The site on this target, a DUF4177 domain-containing protein from unclassified Myxococcales, posed a problem of mixed chemistry. It combined a β-strand and a helical surface, with acidic and basic side chains scattered among histidines and hydrophobic groups. A binder had to cover the nonpolar patches while finding partners for the charged and polar groups it took away from water.

Target sequence: MRWQYKRVELDIADVAEASFGHHLDRLGSAGWELVTAIQHARHGYSREVHLLFKRAALDMGELTPE

Starting nanobody (VHH): QVQLVESGGGSVQAGGSLRLSCAASGSISSFYWVGWYRQAPGKQRELVAAIYSDGGTVYADFVKGRFTISRDNAKNTVYLQMNSLKPEDTAVYYCKAITSSGENDYIWKSYWGQGTQVTVSS

Modelled complex:
Amino acid sequence: MRWQYKRVELDIADVAEASFGHHLDRLGSAGWELVTAIQHARHGYSREVHLLFKRAALDMGELTPE
Amino acid sequence: QVQLVESGGGSVQAGGSLRLSCAASGSISSFYWVGWYRQAPGKQRELVAAIYSDGGTVYADFVKGRFTISRDNAKNTVYLQMNSLKPEDTAVYYCKAITSSGENDYIWKSYWGQGTQVTVSS
């Protein structure tokens, strides 16, 4: 089993925004599973959030999400 | 630097129509997501309608087919056609765009417009 990975970097305000669930559902419909979220904390809180997703690479030509 | 310019707001009587426009100012290669939101005084901002770069749309339940979102790829502009307007549609309407870059290392950048007033009188 091979995995494709995607990292989405976004502002924390976008995570809290009401449309965020639509973005997750769109990624999910393209086969992406959320693995973890990372927020860098150096000298206080960063507004950057990194979401890490994985998807099975077996059918790489079948999923072409934007 | 990207700026969003909303236009098309104004005052209309109930049952009337307005067309809002959200145009990108400056260099922009693609929108991942463009959404119209509204906020009435004393209320939370809520999603009205949105369009993804592939043409997929989202509508809030209260729209009930009265509003249509569309995009003009040549003008980098997204439109919200609002028909059968009701007094409860009175609000400041904002557009929000999310741009994206990369393929497996996606960076979403979001931008808000300053808003345009829509007033619907009975």

Structures and changes in binding were all predicted by computer, and none was measured in the lab. Residues are numbered sequentially along each chain, not by an antibody scheme.

In the starting model, the binder's CDR3 loop ran along the target's strand, with Tyr106 and Trp108 making backbone hydrogen bonds to target Glu9. CDR1 and CDR2 faced the target's helical Ser19, His22, His23 and Arg26. Binder Lys96 and framework Tyr37 met an acidic patch formed by target Asp14 and Glu17. Each mutant was built on, and compared with, the best design so far, called the working design.

## Mutant 1

W108D, in CDR3, was a poorer predicted binder than the starting design. The binder's Trp108 had rested against target Val8, Leu10 and His23, spanning strand and helix, and with aspartate there the complex could not be modelled reliably. A small carboxylate probably could not cover this largely nonpolar patch, and would be costly to bury there.

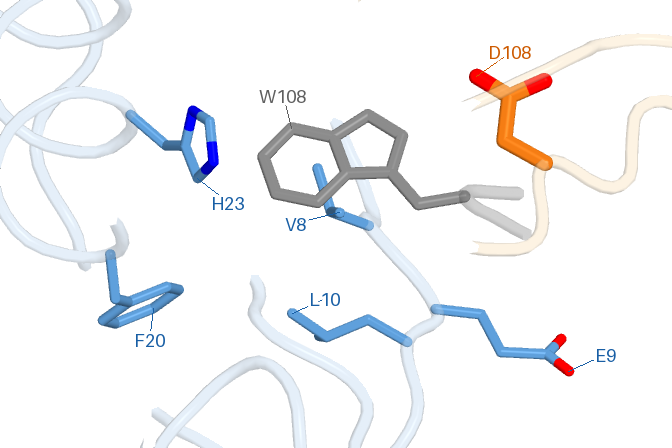
W108D overlaid on the earlier pose near target Val8, Leu10 and His23, with the old side chain gray, the new one orange and target residues blue, as in all close-ups. Dashes in these pictures mark polar contacts in a single prediction; some don't hold up in repeat predictions, and the text doesn't count them.

## Mutant 2

Y52Q + K96Y + W108I came out far behind in the prediction, with no dependable pose. In CDR2, binder Tyr52 had hydrogen-bonded to target His23 and the His22 backbone, while in CDR3 Lys96 had formed salt bridges with target Asp14 and Glu17. The mutant gave up that ring, that charge and the broad face of Trp108 together, so the loss could not be assigned to any one.

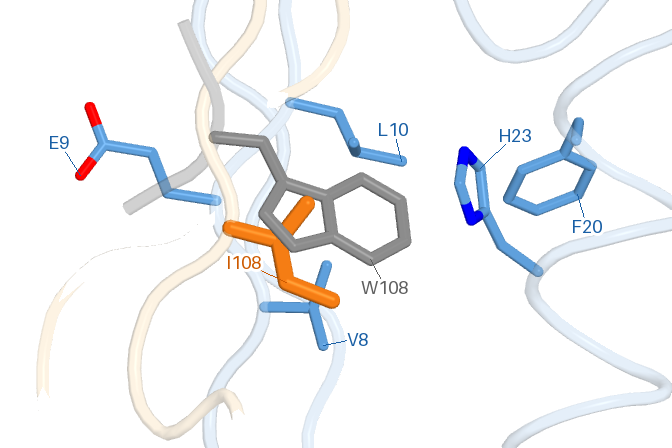
W108I beside target Val8, Leu10 and His23.

## Mutant 3

With D105N, in CDR3, predicted affinity was higher. The binder's Asp105 had only grazed target Arg7, whereas Asn105 lay against it and formed a hydrogen bond. Binder Tyr106 also gained contact with target Lys6. Removing a negative charge near an arginine might seem unhelpful, but the aspartate had made no salt bridge, and the neutral amide apparently sat better along the strand. This mutant became the working design.

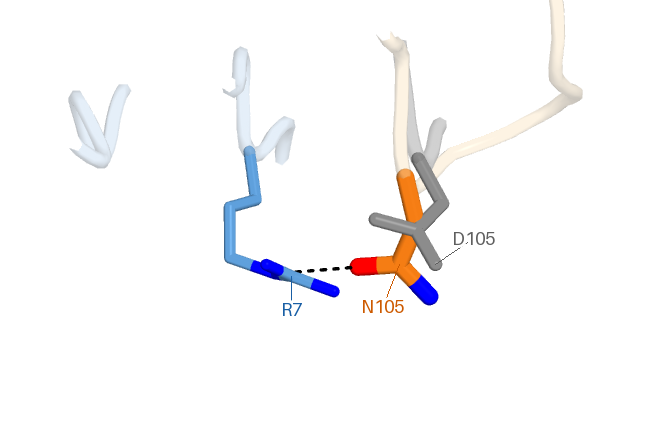
D105N beside target Arg7.

## Mutant 4

V58E + I98F + N105S ranked much worse and yielded no trustworthy complex. Binder Val58 in CDR2 had touched target His22, and Ile98 in CDR3 had touched His23. A charge at the first position, crowding at the second, or loss of the Asn105 amide beside target Arg7 could each have contributed.

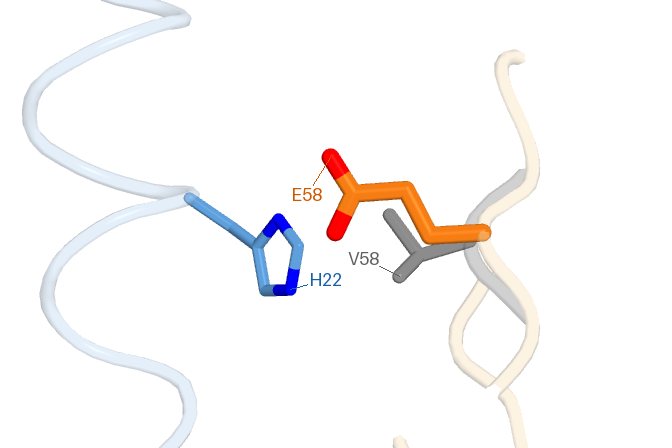
V58E overlaid on the earlier pose beside target His22.

## Mutant 5

K96R, at the base of CDR3, was expected to reduce affinity. Like lysine, the binder's Arg96 formed salt bridges with target Asp14 and Glu17, and it added close contact with Glu17 and a hydrogen bond to Ser19. However, binder Ser110 lost its hydrogen bond to Asp14. The bulkier guanidinium may have disturbed a polar network that lysine already fitted.

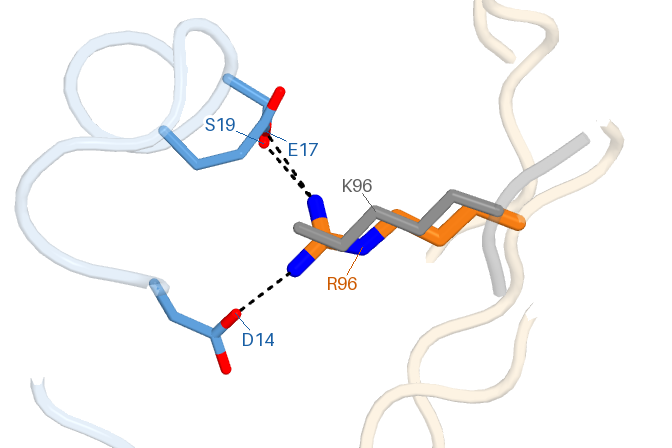
K96R among target Asp14, Glu17 and Ser19.

## Mutant 6

G56P, in CDR2, left predicted affinity essentially unchanged. Glycine and proline alike only brushed target Arg26, and binder Tyr37 lost its hydrogen bond to target Ser19. This peripheral position seemed to tolerate a rigid residue without benefiting, and the working design kept Gly56.

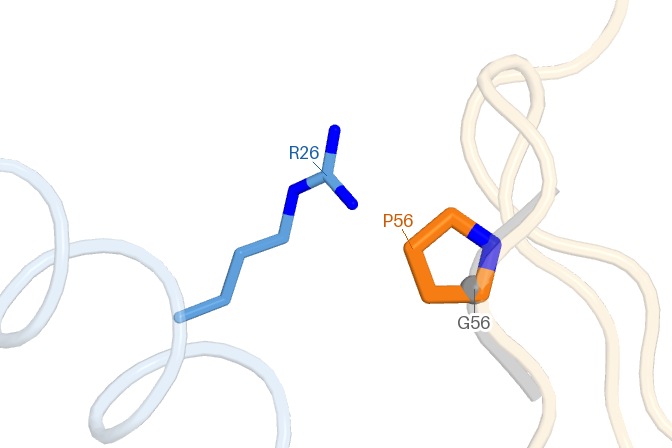
G56P near target Arg26.

## Mutant 7

I107L, in CDR3, made a far poorer predicted binder. The binder's Ile107 had lain against target Glu9, in the stretch that paired with the target's strand, and the leucine mutant could not be placed with confidence. The contacts did not explain so large an effect from swapping isomers.

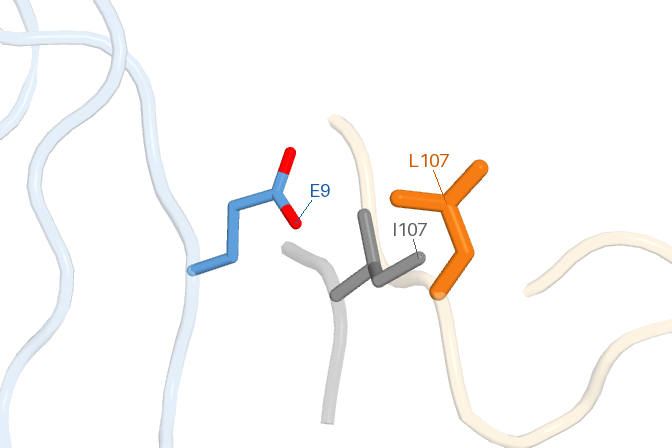
I107L overlaid on the earlier pose beside target Glu9.

## Mutant 8

I107F, at the same position, ranked worse than the working design. The phenyl ring reached target Arg7 as well as Glu9, and the pose shifted. Binder Tyr106 picked up contacts with target Tyr5 and Arg7, and Trp108 with Lys6. In exchange, Arg7 lost its backbone pairing with binder Asn104 and its hydrogen bond from Asn105, and binder Tyr32 left target His23. The added surface contact apparently did not repay the lost hydrogen bonds.

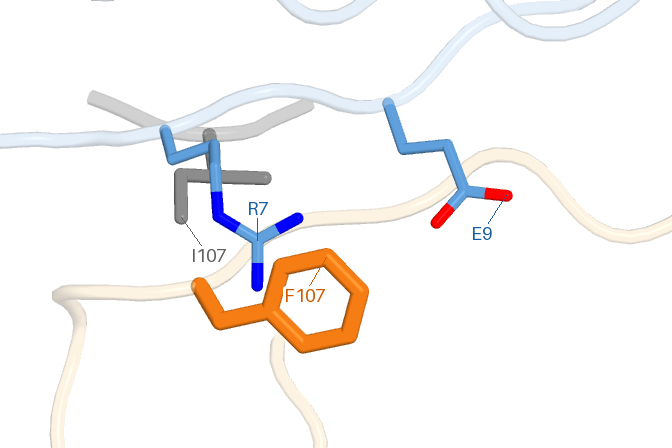
I107F near target Arg7 and Glu9, with the old binder laid onto the new pose.

## Mutant 9

For Y32E + D54N + I98T, predicted affinity was much lower, and no reliable pose emerged. Binder Tyr32 in CDR1 had leaned on target His23 and Arg26, Asp54 in CDR2 had formed a salt bridge with Arg26, and Ile98 had touched His23. Thinning the nonpolar cover over His23 while neutralizing the partner of Arg26 was a plausible cause, though the effects were not separated.

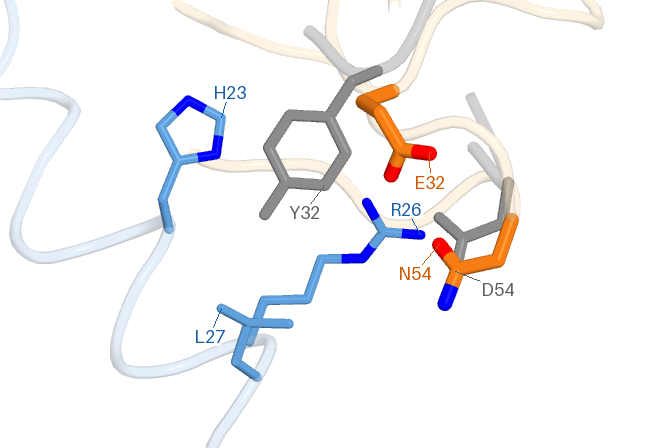
Y32E and D54N near target His23, Arg26 and Leu27.

## Mutant 10

W33I + Y106D + I107N fell far behind in the prediction, leaving the binding mode uncertain. In CDR1, binder Trp33 had covered target Ser19 and His23. Binder Tyr106 had contacted target Lys6 and Val8 while its backbone paired with Arg7 and Glu9, and Ile107 had touched Glu9. Smaller side chains may have weakened the hold on helix and strand at once.

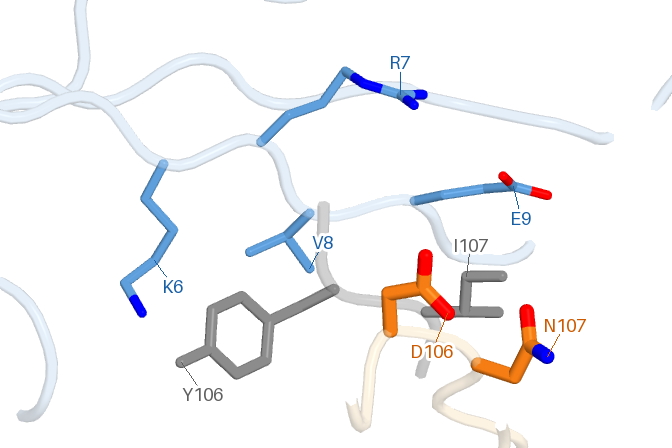
Y106D and I107N overlaid on the earlier pose along target Lys6, Arg7, Val8 and Glu9.

## Mutant 11

Y32H + Y52N + Y106R was expected to reduce affinity sharply, and its pose was unreliable. The binder's Tyr32 and Tyr52, both lying against target His23 and Arg26, gave way to smaller polar groups. Arg106 also brought a positive charge toward target Lys6. Either lost packing or repulsion could have been responsible.

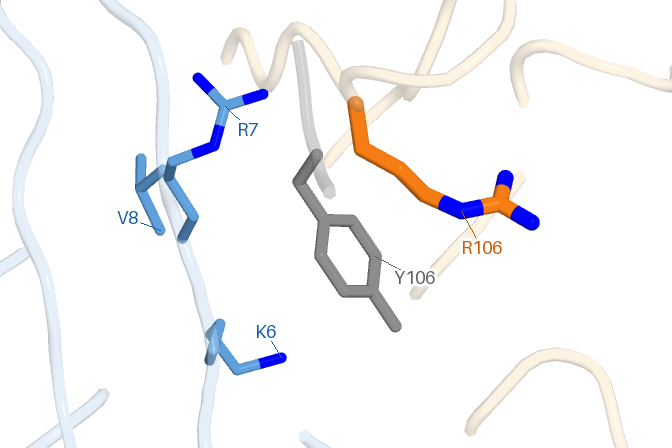
Y106R beside target Lys6, Arg7 and Val8.

## Mutant 12

D54S + Y106W + S110A ranked far below the working design, without a credible complex. It removed the binder carboxylate that paired with target Arg26 and the CDR3 hydroxyl that bonded to target Asp14, and it enlarged the ring beside target Lys6. With these changes combined, tryptophan at 106 could not be judged alone.

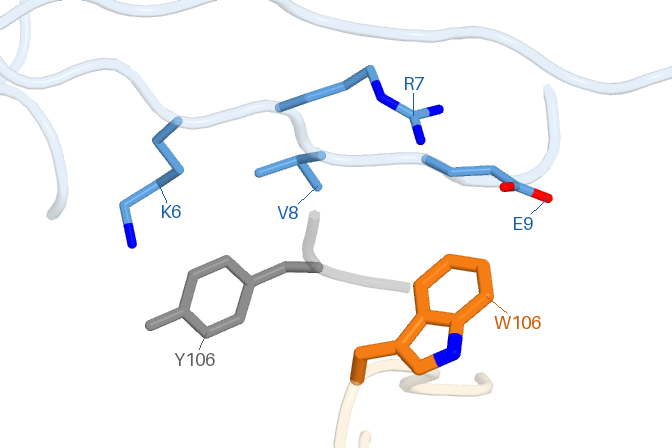
Y106W overlaid on the earlier pose along target Lys6, Arg7, Val8 and Glu9.

## Mutant 13

Y52E, in CDR2, lowered predicted affinity greatly, and the model found no convincing pose. The binder's tyrosine had rested against target His23 and Arg26 while hydrogen-bonding to His23 and the His22 backbone. Glutamate might in principle have paired with Arg26, but charge was apparently no substitute for a flat ring carrying a hydroxyl. This single mutation showed how much position 52 mattered.

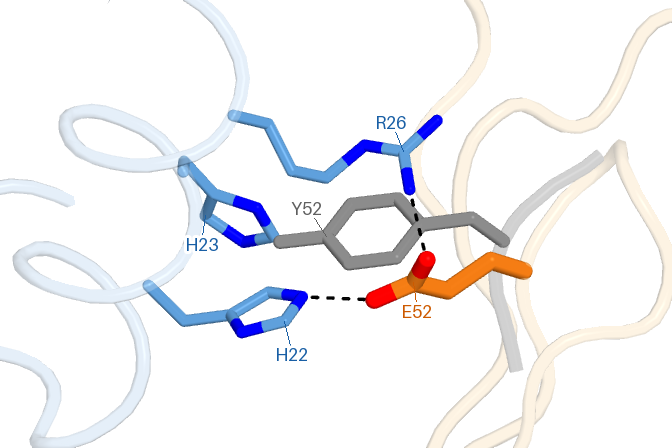
Y52E among target His22, His23 and Arg26.

## Mutant 14

Y32H + D54Y + N104L was a much poorer predicted binder with no well-defined pose. It altered the binder's ring at 32 and removed the Asp54 salt bridge to target Arg26. In CDR3, Asn104 had paired with target Arg7 through its backbone, which leucine could in principle also do. Every mutant that replaced Asp54 had fared badly, but always alongside other mutations.

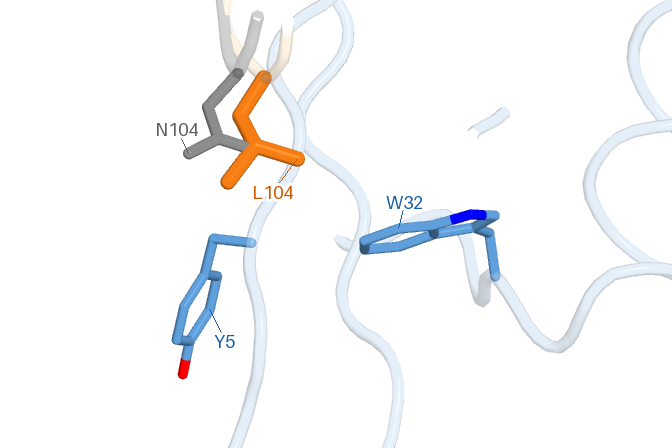
N104L near target Tyr5 and Trp32.

## Mutant 15

Y106E, in CDR3, came out far ahead in the prediction. The binder's Glu106 kept the backbone pairing with target Arg7 and Glu9, still touched Lys6 and Val8, and added a salt bridge to Lys6. Binder Glu103 also gained a hydrogen bond to Lys6 involving the backbone, while Tyr32 lost contact with target His23 and Asn105 lay less closely against Arg7.

Glutamate probably suited this spot because its methylenes preserved the packing while its carboxylate reached the lysine. The shorter aspartate had been tried only with other mutations, so the two acids could not be compared directly. Y106E joined D105N in the working design.

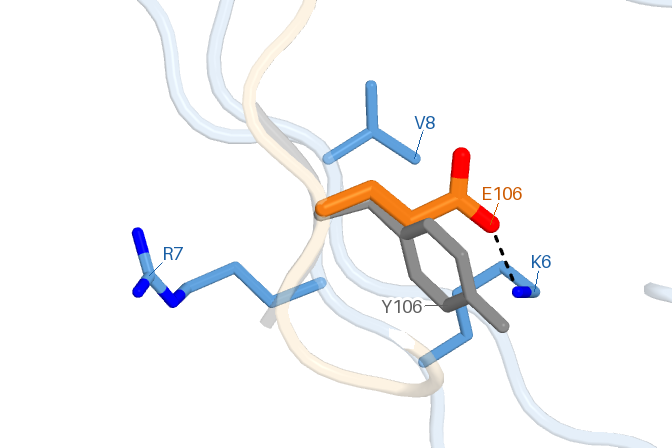
Y106E beside target Lys6, Arg7 and Val8.

## Mutant 16

W33F + V58I + K109R was expected to enhance affinity. Binder Phe33 still covered target Ser19 and His23, and Ile58 still touched His22. In CDR3, Lys109 had made no lasting contact, but Arg109 formed a salt bridge with target Glu9. Binder Lys96 also settled against target Glu17. The new ion pair was a plausible source of the gain, although no mutant isolated it. All three mutations were carried into the working design.

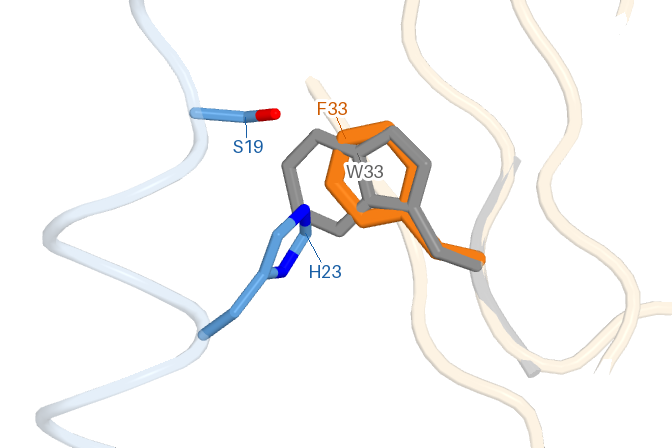
W33F beside target Ser19 and His23.

## Mutant 17

With W108Y, predicted affinity was lower. In the working design, the binder's Trp108 touched target Val8, Leu10, His23 and Leu27. Tyr108 kept the backbone bond to Glu9 but, of that patch, reached only Val8, and binder Glu106 lost its own contact with Val8. Being aromatic was apparently not enough, and the full width of the indole seemed necessary to span strand and helix.

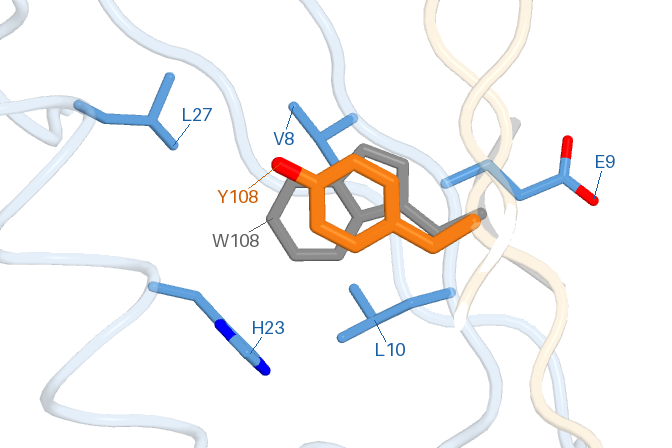
W108Y among target Val8, Leu10, His23 and Leu27.

## Mutant 18

E103D + N104S + I107S, all in CDR3, ranked about level with the working design and was not adopted. Binder Asp103 and Ser104 kept the backbone-mediated bonds to target Lys6 and Arg7, which likely explained their tolerance of new side chains. Ser107 traded nonpolar contact with target Glu9 for a hydrogen bond. Position 107 therefore did not have to be hydrophobic, at least in this background, despite the poor predictions for leucine and phenylalanine.

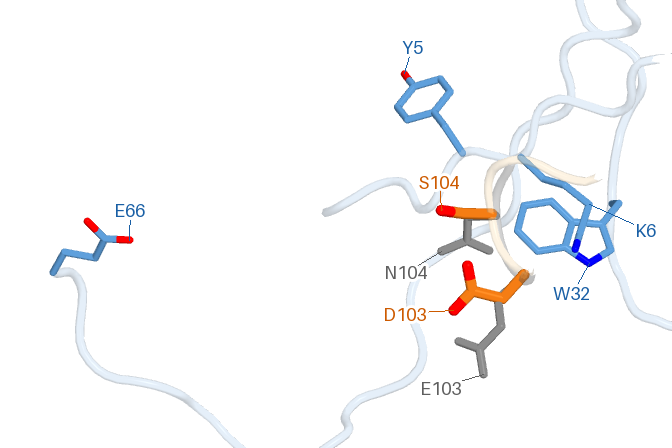
N104S and E103D near target Tyr5, Lys6 and Trp32.

## Mutant 19

S53D, in CDR2, made no appreciable difference to predicted affinity. The binder's Ser53 had no persistent target contact, whereas Asp53 formed a salt bridge with target Arg26. That arginine was already paired with binder Asp54, so a neighboring carboxylate may have added too little to offset mutual repulsion and lost hydration. Ser53 was retained.

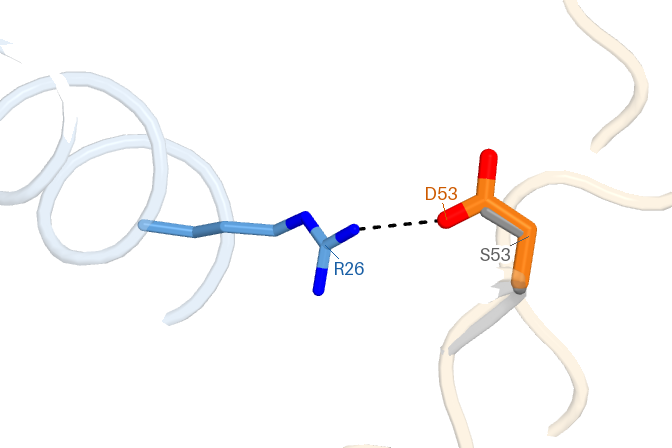
S53D beside target Arg26.

## The resulting design

The best design overall was mutant 16, which carried W33F + V58I + D105N + Y106E + K109R. It ranked far better than the start, and its interface was predicted with confidence.

Final sequence: QVQLVESGGGSVQAGGSLRLSCAASGSISSFYFVGWYRQAPGKQRELVAAIYSDGGTIYADFVKGRFTISRDNAKNTVYLQMNSLKPEDTAVYYCKAITSSGENNEIWRSYWGQGTQVTVSS

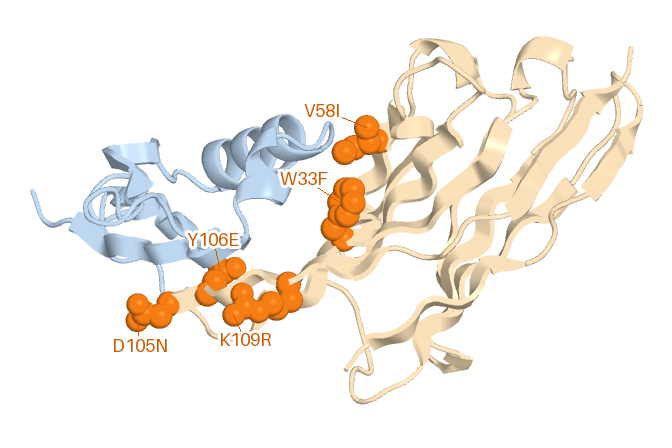
The whole final complex, with the target pale blue, the binder pale orange and side chains that differ from the start shown as orange spheres.

## What the predictions favored

Along the target's strand, the predictions favored a CDR3 that paired its backbone with Arg7 and Glu9 through binder positions 104, 106 and 108. The side chains there did best when matched to their neighbors: a neutral amide at 105 beside target Arg7, and glutamate at 106 for target Lys6. Arginine at 109 for target Glu9 fitted the same pattern, though it was tested only in combination.

Large rings were preferred at two binder positions: tryptophan at 108, over target Val8, Leu10, His23 and Leu27, and tyrosine at 52, against His23 and Arg26. Binder Phe33, Ile58 and Ile98 supplied further nonpolar cover on the helix. Lysine at 96, supported by Tyr37 and Ser110, suited the target's Asp14 and Glu17, and Asp54 served as the partner for target Arg26.

The predictions argued against an acid at binder position 52 or 108, a smaller ring at 108, arginine at 96, and leucine or phenylalanine at 107. Extra contacts did not help when they displaced existing hydrogen bonds or doubled up on a charge that was already paired. The largest predicted gain came from giving target Lys6 an acidic partner while leaving the backbone pairing intact.